# Designing a nanobody against a helical face of FlgN

A valine sits at the centre of a helical face of the flagellar protein FlgN, from a Deltaproteobacteria bacterium. Around it lie leucines and a cysteine, bordered by polar and charged side chains. This face is the site for a 125-residue nanobody.

Target sequence: MQQLIGLLERKNLCFRSFNKLCQDFLDDIAKGEAGNLEVFQKRRKGLISVLEQLEFEVSNFLNGMVPDAEIPREVRTKVDLLLREKDSIVKSILDLDLQILAYIDRMKDETIQKLQSLQSGRRTVGAYRSPMDTVEAAEGTKILDHEA

Starting nanobody: QVQLVESGGGSVQAGGSLRLSCAASGSLSSFEVLGWFRQAPGKEREGVAALLIEFGVTYYADSVKGRFTVSLDNAKNTVYLQMNSLKPEDTALYYCAADKDFDGDAFSTDEYDYWGQGTQVTVSA

Predicted complex (target, then binder):
């Protein structure tokens, strides 16, 4: 049972590192700095790989347990606390990840709209043009979400 | 600058055991990942085992799972590879490697900035 507690503690350590990584990236963006997306994604991939391995080890431990084994109250209490901490950290990570994805999507949309504005300007010069209020609705140049 | 030096290589008959050591001139605990690689004649260098220090996570190539164990002794600043049930196909030059960043691929040679010179392991049929 101490092995399980140790595994869960290491998972929470990894989740806290993940949360810090996300927060640091967003903090850099808030300062007006372009975040280094490549470095962020590399580090994120590494933390996910660690979490996957720890989950595998937890599953192996649980599959090796005797089904009717009595688990001491102190162990159950400690495990519950660790799982509650995990749930709290994961909620924070998911919120931060959504904010990061929104930033990435905004940068993609700005690039696409900039390219479309340059193309539209060429069309305006070469085509018959209405005065003022040429409202080509620049709606929905992107409809579907894609992995960022 | 950290330098890595392997030792413990040698010749052994199939079924035997060897323990490789990798000593560092600087603190190994300052790295995120420690790895063991091997290269047989005429083949590409391949990952064997890795240890992520902070999280205590280990990775093993399928060909060595259950036979090899990677460990770190912080007091001696040394990483070990315990090799049991050795087979002739384990014959190779074995390298210790380390890096400060982990990208999720423990067995990519590009992952590692610091390398030892290698120690030869030969397993007779």
């Amino acid at each position: 049972m101490q092995q399980l507690i140790g595994l869960l503690e290491r998972k929470n350590l990894c989740f806290r590192s993940f949360n810090k990584l996300c927060q640091d990236f967003l903090d850099d963006i808030a300062k007006g700095e372009a975040g280094n997306l490549e470095v962020f994604q590399k580090r994120r991939k590494g933390l996910i790989s660690v979490l996957e391995q720890l989950e595998f080890e937890v599953s192996n431990f649980l599959n090796g347990m005797v089904p009717d084994a009595e688990i001491p109250r102190e162990v159950r209490t400690k495990v519950d606390l660790l799982l509650r901490e995990k749930d709290s950290i994961v909620k924070s990570i998911l919120d931060l990840d959504l904010q990061i994805l929104a930033y990435i999507d905004r940068m993609k949309d700005e690039t696409i709209q900039k390219l479309q504005s340059l193309q539209s300007g060429r069309r305006t010069v070469g085509a018959y043009r209405s005065p003022m209020d040429t409202v080509e609705a620049a709606e929905g140049t992107k409809i579907l979400d894609h992995e960022a | 600058q950290v330098q890595l030096v392997e030792s413990g290589g040698g010749s052994v008959q199939a079924g035997g055991s060897l323990r490789l050591s990798c000593a560092a001139s600087g603190s190994l605990s300052s790295f995120e990942v420690l790895g063991w690689f091997r290269q047989a004649p005429g083949k590409e260098r391949e990952g064997v085992a890795a240890l992520l220090i902070e999280f205590g996570v280990t990775y093993y190539a399928d060909s060595v799972k259950g036979r090899f164990t990677v460990s770190l002794d912080n007091a001696k600043n040394t990483v070990y590879l315990q090799m049991n049930s050795l087979k002739p196909e384990d014959t190779a030059l074995y390298y210790c490697a380390a890096d400060k960043d982990f990208d999720g691929d423990a067995f990519s040679t590009d992952e590692y900035d610091y390398w030892g010179q290698g120690t030869q392991v030969t397993v007779s049929a």

All structures here are computed, and the effect of each mutation is judged from those predictions rather than from measurement. Residues are numbered sequentially along each chain, not by an antibody scheme.

At the start, the nanobody's CDR2 loop places Leu52, Phe55 and Val57 against that central valine, target Val50, with Tyr59 hydrogen bonding to target Ser49. From CDR3, Phe102 rests on target Gly46 and Val50. Every mutation is in the nanobody, and each mutant is compared with the parent, meaning the best design up to that point.

## D103G

Should the D103G mutant be considered an upgrade or a downgrade from the parent?

A predicted upgrade. Asp103 in CDR3 packs against target Lys42, whereas glycine only grazes Lys42, Lys45 and Gly46. Nanobody Thr58 also loses its backbone hydrogen bond to target Gln53, so added contacts do not explain the gain. Perhaps a residue without a side chain lets the loop settle more comfortably against the helix. D103G is carried forward.

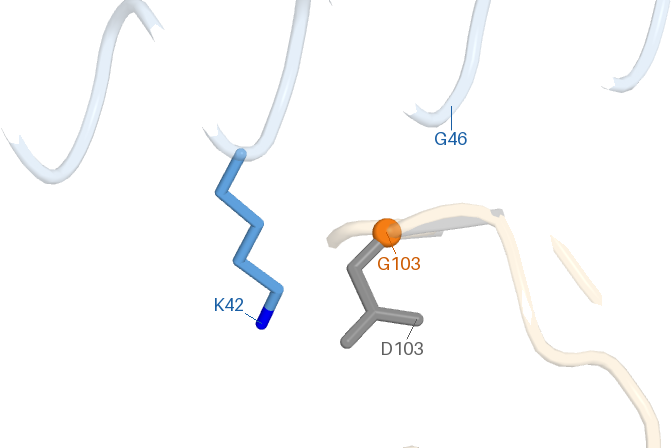
D103G near target Lys42 and Gly46, with the old side chain in gray, the new one in orange and target residues in blue. These views use one predicted model apiece and draw its polar contacts as dashes; only those that persist from model to model count as bonds in the text.

## G103S

How would you characterise the impact of G103S on the bound state?

The modelled bound state is destabilised. Serine restores packing against target Lys42, much as aspartate had. Both do worse than glycine, which suggests that room or backbone freedom matters more here than touching the lysine. Gly103 stays.

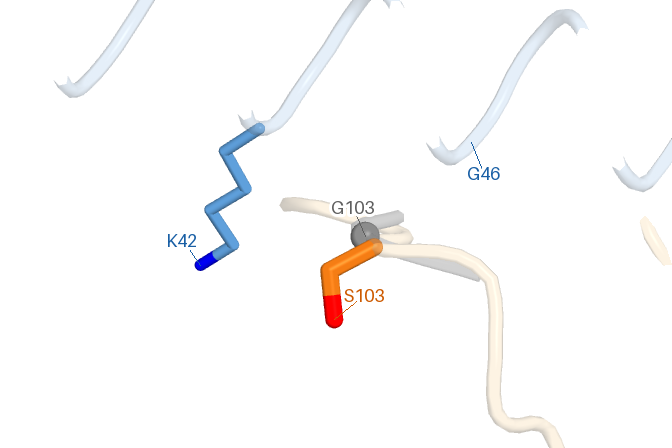
G103S near target Lys42 and Gly46.

## F55V+T58S+F102Y+G103A

Is binding gained or reduced with F55V+T58S+F102Y+G103A?

Greatly reduced, by prediction, and no reliable pose emerges. In the parent, Phe55 spans target Leu13, Cys14, Ser17, Leu47 and Val50, a surface that valine is probably too short to cover. The mutant also adds a hydroxyl to the ring resting on target Gly46 and Val50, puts a side chain back at 103, and trims Thr58, which only brushes target Gln53 and Glu57. The blame cannot be divided, and the parent stands.

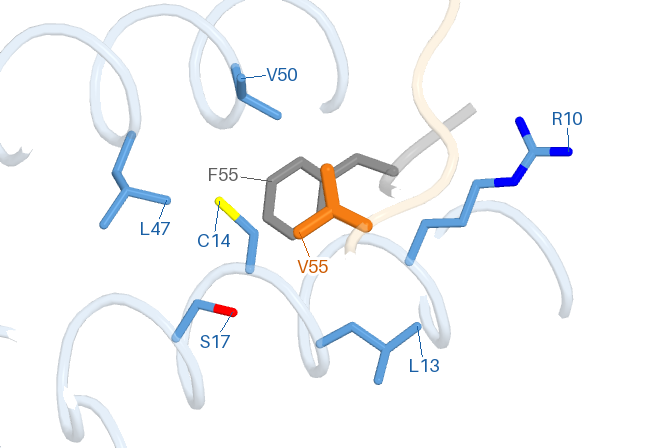
F55V with target Arg10, Leu13, Cys14, Ser17, Leu47 and Val50.

## L52M+F55D+Y59F+D101R

What would you expect if L52M+F55D+Y59F+D101R were applied to the nanobody?

Expect much weaker binding; the complex can no longer be placed with confidence. Asp55 would bring a charge to a largely nonpolar patch, and Phe59 lacks the hydroxyl with which tyrosine can bond to target Ser49. Arg101 puts a positive charge where aspartate packed on target Lys42, while Met52 changes the fit against target Val50. Any of these could contribute, and none is kept.

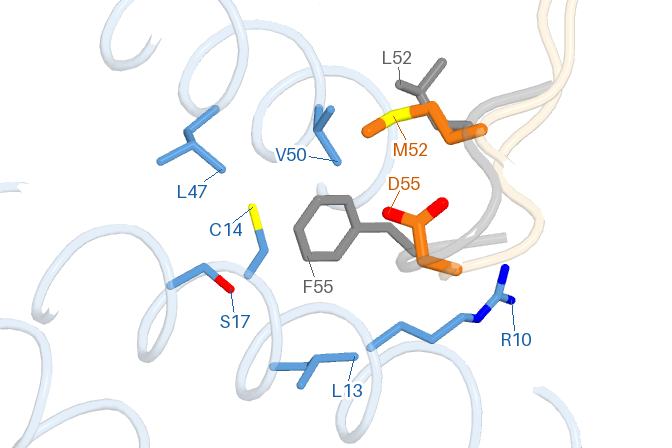
F55D and L52M laid onto the parent's pose, with target Arg10, Leu13, Cys14, Ser17, Leu47 and Val50.

## V57Q+Y59L+F102Q+G104T

Does V57Q+Y59L+F102Q+G104T count as an upgrade or a downgrade?

A large predicted downgrade, with no dependable pose. Polar glutamines replace Val57, which packs on target Val50, Gln53 and Leu54, and Phe102, which covers target Gly46 and Val50. Leucine cannot make the side-chain hydrogen bonds of Tyr59, and threonine may crowd the spot where the Gly104 backbone bonds to target Ser49. Packing and polar anchoring probably both suffer. The parent is retained.

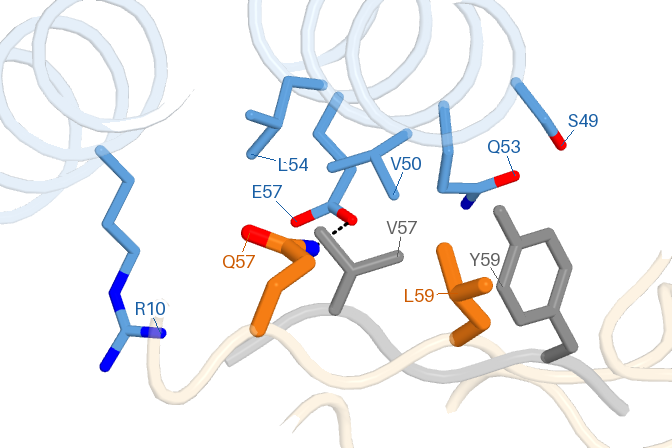
V57Q and Y59L with target Arg10, Ser49, Val50, Gln53, Leu54 and Glu57.

## L52V

What does L52V do to the bound state?

It is predicted to stabilise it. Valine at this CDR2 position packs on target Val50 just as leucine does, and the new contacts appear nearby. Nanobody Tyr59 gains a hydrogen bond to the Val50 backbone, and Phe102 now also packs on target Ser49. The shorter side chain plausibly lets its neighbours draw closer to the helix. L52V joins D103G in the parent.

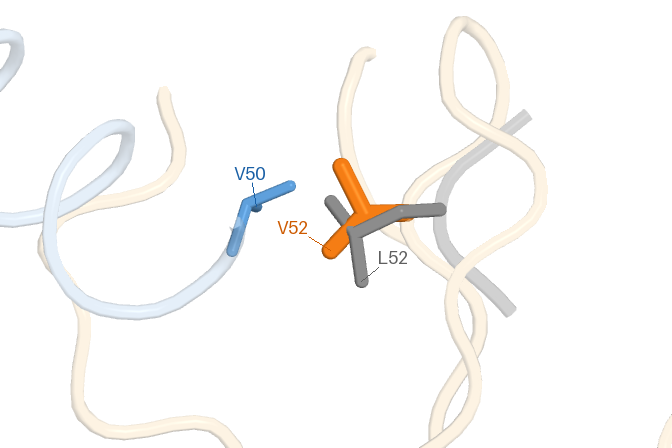
L52V beside target Val50.

## T109E

Is binding gained or reduced with T109E?

Neither; predicted binding is essentially unchanged. Position 109 lies in CDR3, but neither threonine nor glutamate makes a lasting contact with the target. The added charge apparently has no partner within reach, and the parent keeps its threonine.

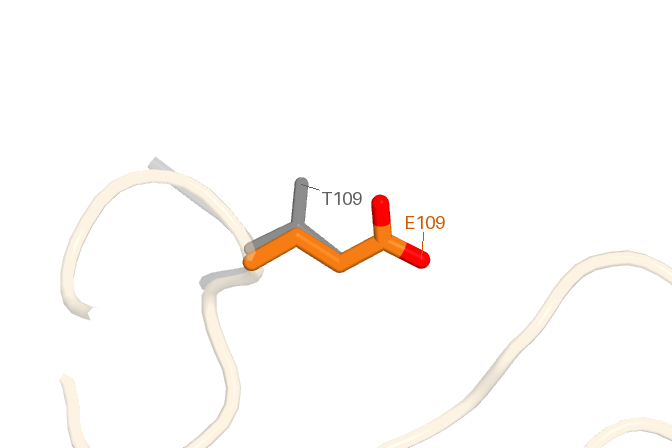
T109E, with no target residue close enough to be drawn.

## I53P+D99G+K100E+T109E

What would you expect from I53P+D99G+K100E+T109E against this target?

Expect stronger binding, probably. None of the new residues touches the target steadily, and D99G even removes a salt bridge to target Lys42. However, nanobody Glu54 gains a salt bridge to target Arg43.

Proline at 53 may set the CDR2 backbone so that the adjacent glutamate reaches the arginine, and replacing Lys100 with glutamate may suit the basic edge of the site. These are only inferences. T109E did little alone, and the other mutations are not tested separately. All four are carried forward.

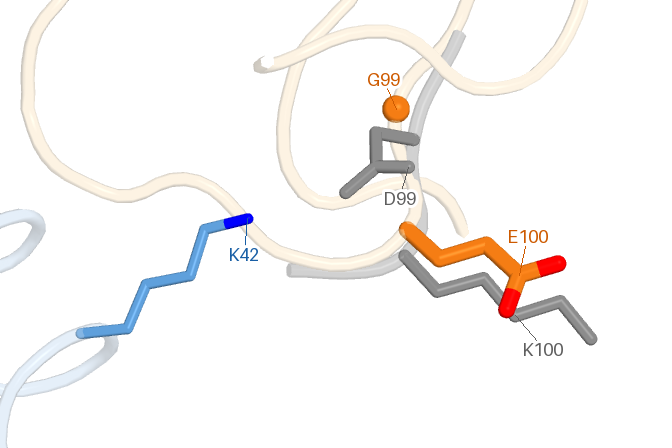
D99G and K100E with target Lys42.

## F55D+G56D+D101S+F102Q

Is the F55D+G56D+D101S+F102Q mutant a step up or a step down from the parent?

A long step down in the prediction, which finds no convincing pose. The rings of Phe55 and Phe102, both touching target Val50, give way to charged or polar groups. The mutant also alters Gly56, whose backbone bonds to target Arg10, and Asp101, which packs on target Lys42 and bonds to it through the backbone. Lost nonpolar packing is a likely cause, though it is not isolated. The parent stays.

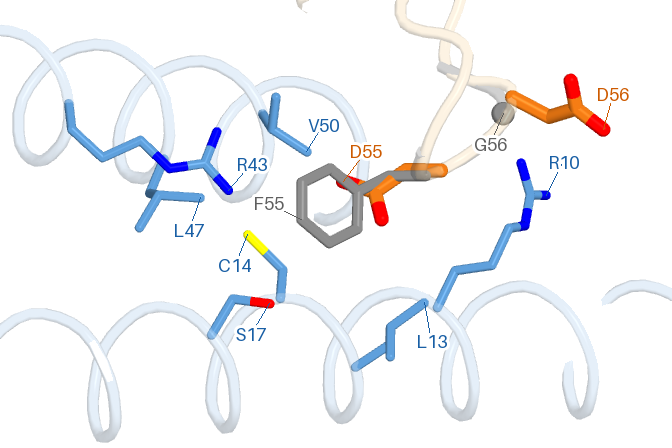
F55D and G56D laid onto the parent's pose, with target Arg10, Leu13, Cys14, Ser17, Arg43, Leu47 and Val50.

## F55L

How does F55L affect the bound state?

The computed bound state is strongly destabilised. Leucine still packs on target Leu13, Cys14 and Val50 but misses Ser17 and Leu47. The effect spreads through CDR2: Val52 leaves target Val50, Val57 leaves target Gln53, and Glu54 trades its salt bridge to target Arg43 for a hydrogen bond to Ser17. New packing of nanobody Asp101 on Arg43 does not compensate. Being hydrophobic seems insufficient at 55, and phenylalanine remains.

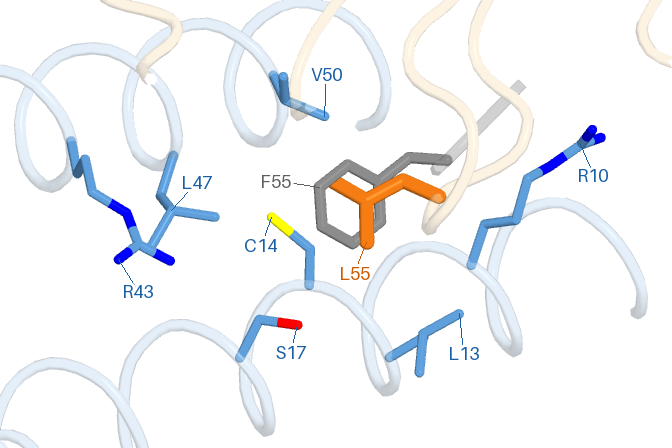
F55L with target Arg10, Leu13, Cys14, Ser17, Arg43, Leu47 and Val50.

## F55M

Does F55M gain binding or give some up?

It is predicted to give some up, though less than F55L. Methionine bonds to target Arg10 through its backbone, but of the phenylalanine's packing partners it keeps only Cys14 and Val50. Nanobody Glu54 again switches to target Ser17, while Asp101 forms a salt bridge with target Arg43. Glu32 in CDR1 stops packing on Arg43, and Phe102 on target Ser49. A flexible chain appears to be a poor substitute for a flat ring, so the parent holds.

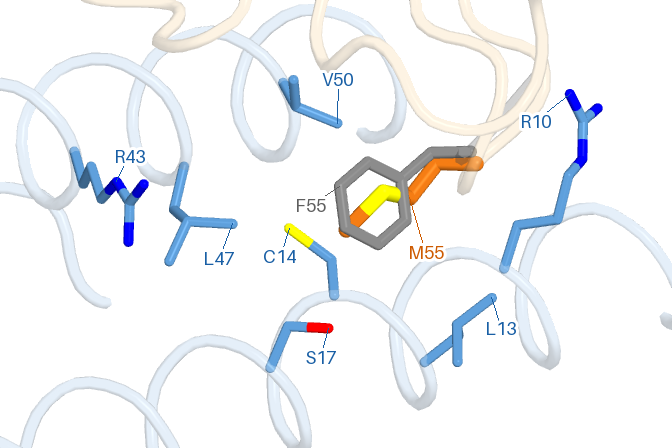
F55M with target Arg10, Leu13, Cys14, Ser17, Arg43, Leu47 and Val50.

## E54H+F55S+D101W+G103W

What would you expect if the nanobody carried E54H+F55S+D101W+G103W?

Expect far weaker binding, with no trustworthy pose to inspect. Histidine removes the acid that pairs with target Arg43, and serine is probably too small and polar for the patch under Phe55. Two bulky tryptophans arrive beside target Lys42, one at a position where even serine was unfavourable. Each is a plausible liability, and the mutant is set aside.

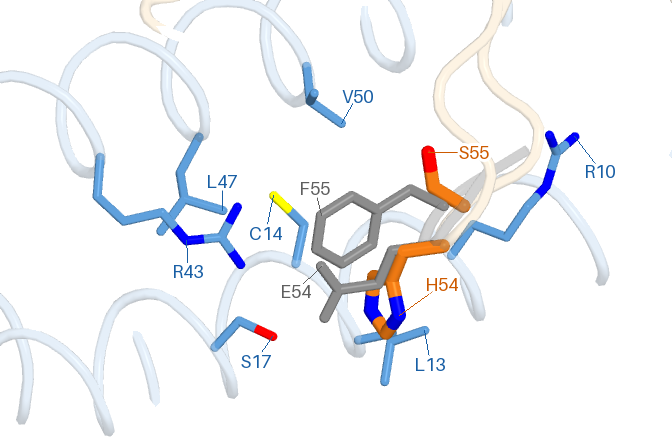
F55S and E54H laid onto the parent's pose, with target Arg10, Leu13, Cys14, Ser17, Arg43, Leu47 and Val50.

## E32Y+F55R+V57Y+Y59M

Should E32Y+F55R+V57Y+Y59M be considered an upgrade or a downgrade?

A severe predicted downgrade, and the binding mode becomes uncertain. Tyr32 cannot keep the glutamate's salt bridge with target Arg43, and Arg55 brings a positive charge to the nonpolar patch near target Arg10. Tyrosine may be too large for the place Val57 fills against target Val50, Gln53 and Leu54, while Met59 lacks a hydroxyl for target Ser49. Their separate effects are unknown, and the parent is unchanged.

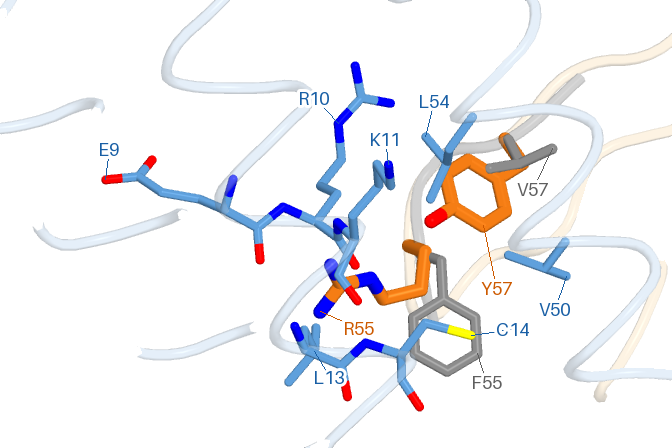
F55R and V57Y laid onto the parent's pose, with target Glu9, Arg10, Lys11, Leu13, Cys14, Val50 and Leu54.

## F55W

How would you characterise the effect of F55W on the bound state?

It is destabilised in the prediction. Tryptophan reaches every target residue that phenylalanine does and adds a backbone hydrogen bond to Arg10. Yet nanobody Glu54 loses its salt bridge with target Arg43, and Glu32 no longer packs on that arginine. The larger ring may shift the loop enough to loosen this edge. Leucine and methionine break the same bridge, suggesting that it depends on an exact fit at 55. Phe55 is kept.

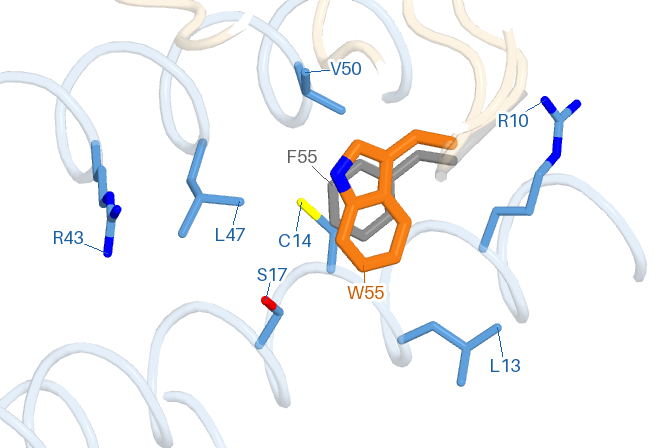
F55W with target Arg10, Leu13, Cys14, Ser17, Arg43, Leu47 and Val50.

## F55Y+G56W+Y59M+G103Q

Is binding gained or reduced with F55Y+G56W+Y59M+G103Q?

Predicted binding is sharply reduced. Tyr55 preserves the ring's packing and adds a hydrogen bond to target Ser17, and Trp56 keeps the backbone bond to target Arg10. Met59, however, retains only the packing on target Gln53, losing the hydrogen bonds to Ser49 and Val50. Gln103 packs on target Lys42, while nanobody Asp101 loses its backbone bond to that lysine. The Glu54 salt bridge and Glu32 packing at target Arg43 also go. These losses probably outweigh the gain, but tyrosine at 55 cannot be judged separately. The parent prevails.

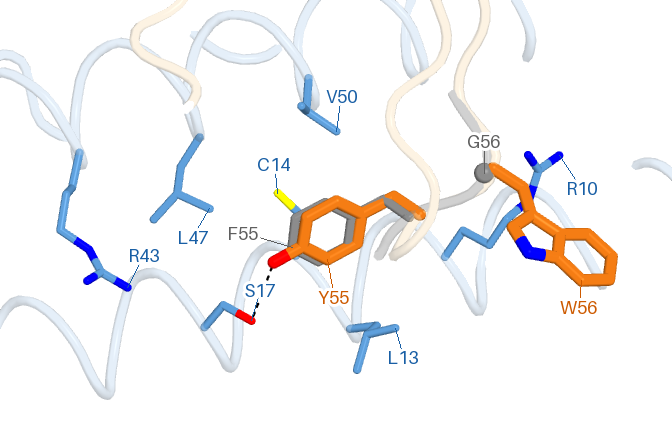
F55Y and G56W with target Arg10, Leu13, Cys14, Ser17, Arg43, Leu47 and Val50.

## What this face of FlgN asks of a binder

The best design is L52V+I53P+D99G+K100E+D103G+T109E. It is predicted to bind far better than the starting nanobody, with a confidently modelled interface.

Final nanobody: QVQLVESGGGSVQAGGSLRLSCAASGSLSSFEVLGWFRQAPGKEREGVAALVPEFGVTYYADSVKGRFTVSLDNAKNTVYLQMNSLKPEDTALYYCAAGEDFGGDAFSEDEYDYWGQGTQVTVSA

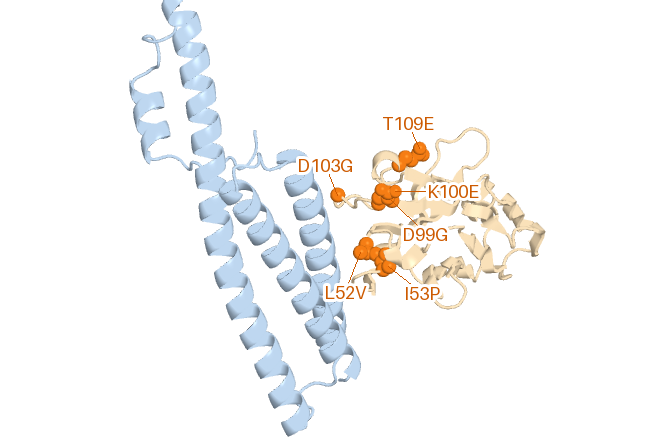
The final complex, with the target in pale blue, the nanobody in pale orange and the side chains that differ from the start as orange spheres.

The predictions favour a closely fitted nonpolar core around target Val50. Phenylalanine at nanobody position 55 covers the patch formed with target Leu13, Cys14, Ser17 and Leu47, and it outperforms leucine, methionine and tryptophan. Valine is preferred to leucine at 52. Val57 and Phe102 complete the core, although they are changed only in combinations.

Around that core, the favoured design uses Tyr59 to hydrogen bond with target Ser49 and the Val50 backbone, and acidic side chains at 32 and 54 to pair with target Arg43. The backbones of Gly56, Asp101 and Gly104 bond to target Arg10, Lys42 and Ser49, respectively. Position 103 does best as glycine.

The predictions argue against resizing Phe55, adding a side chain at 103, and combinations that put polar groups in the core or strip the hydroxyl from Tyr59. They favour small adjustments in the loops that leave the core packing and its polar anchors in place.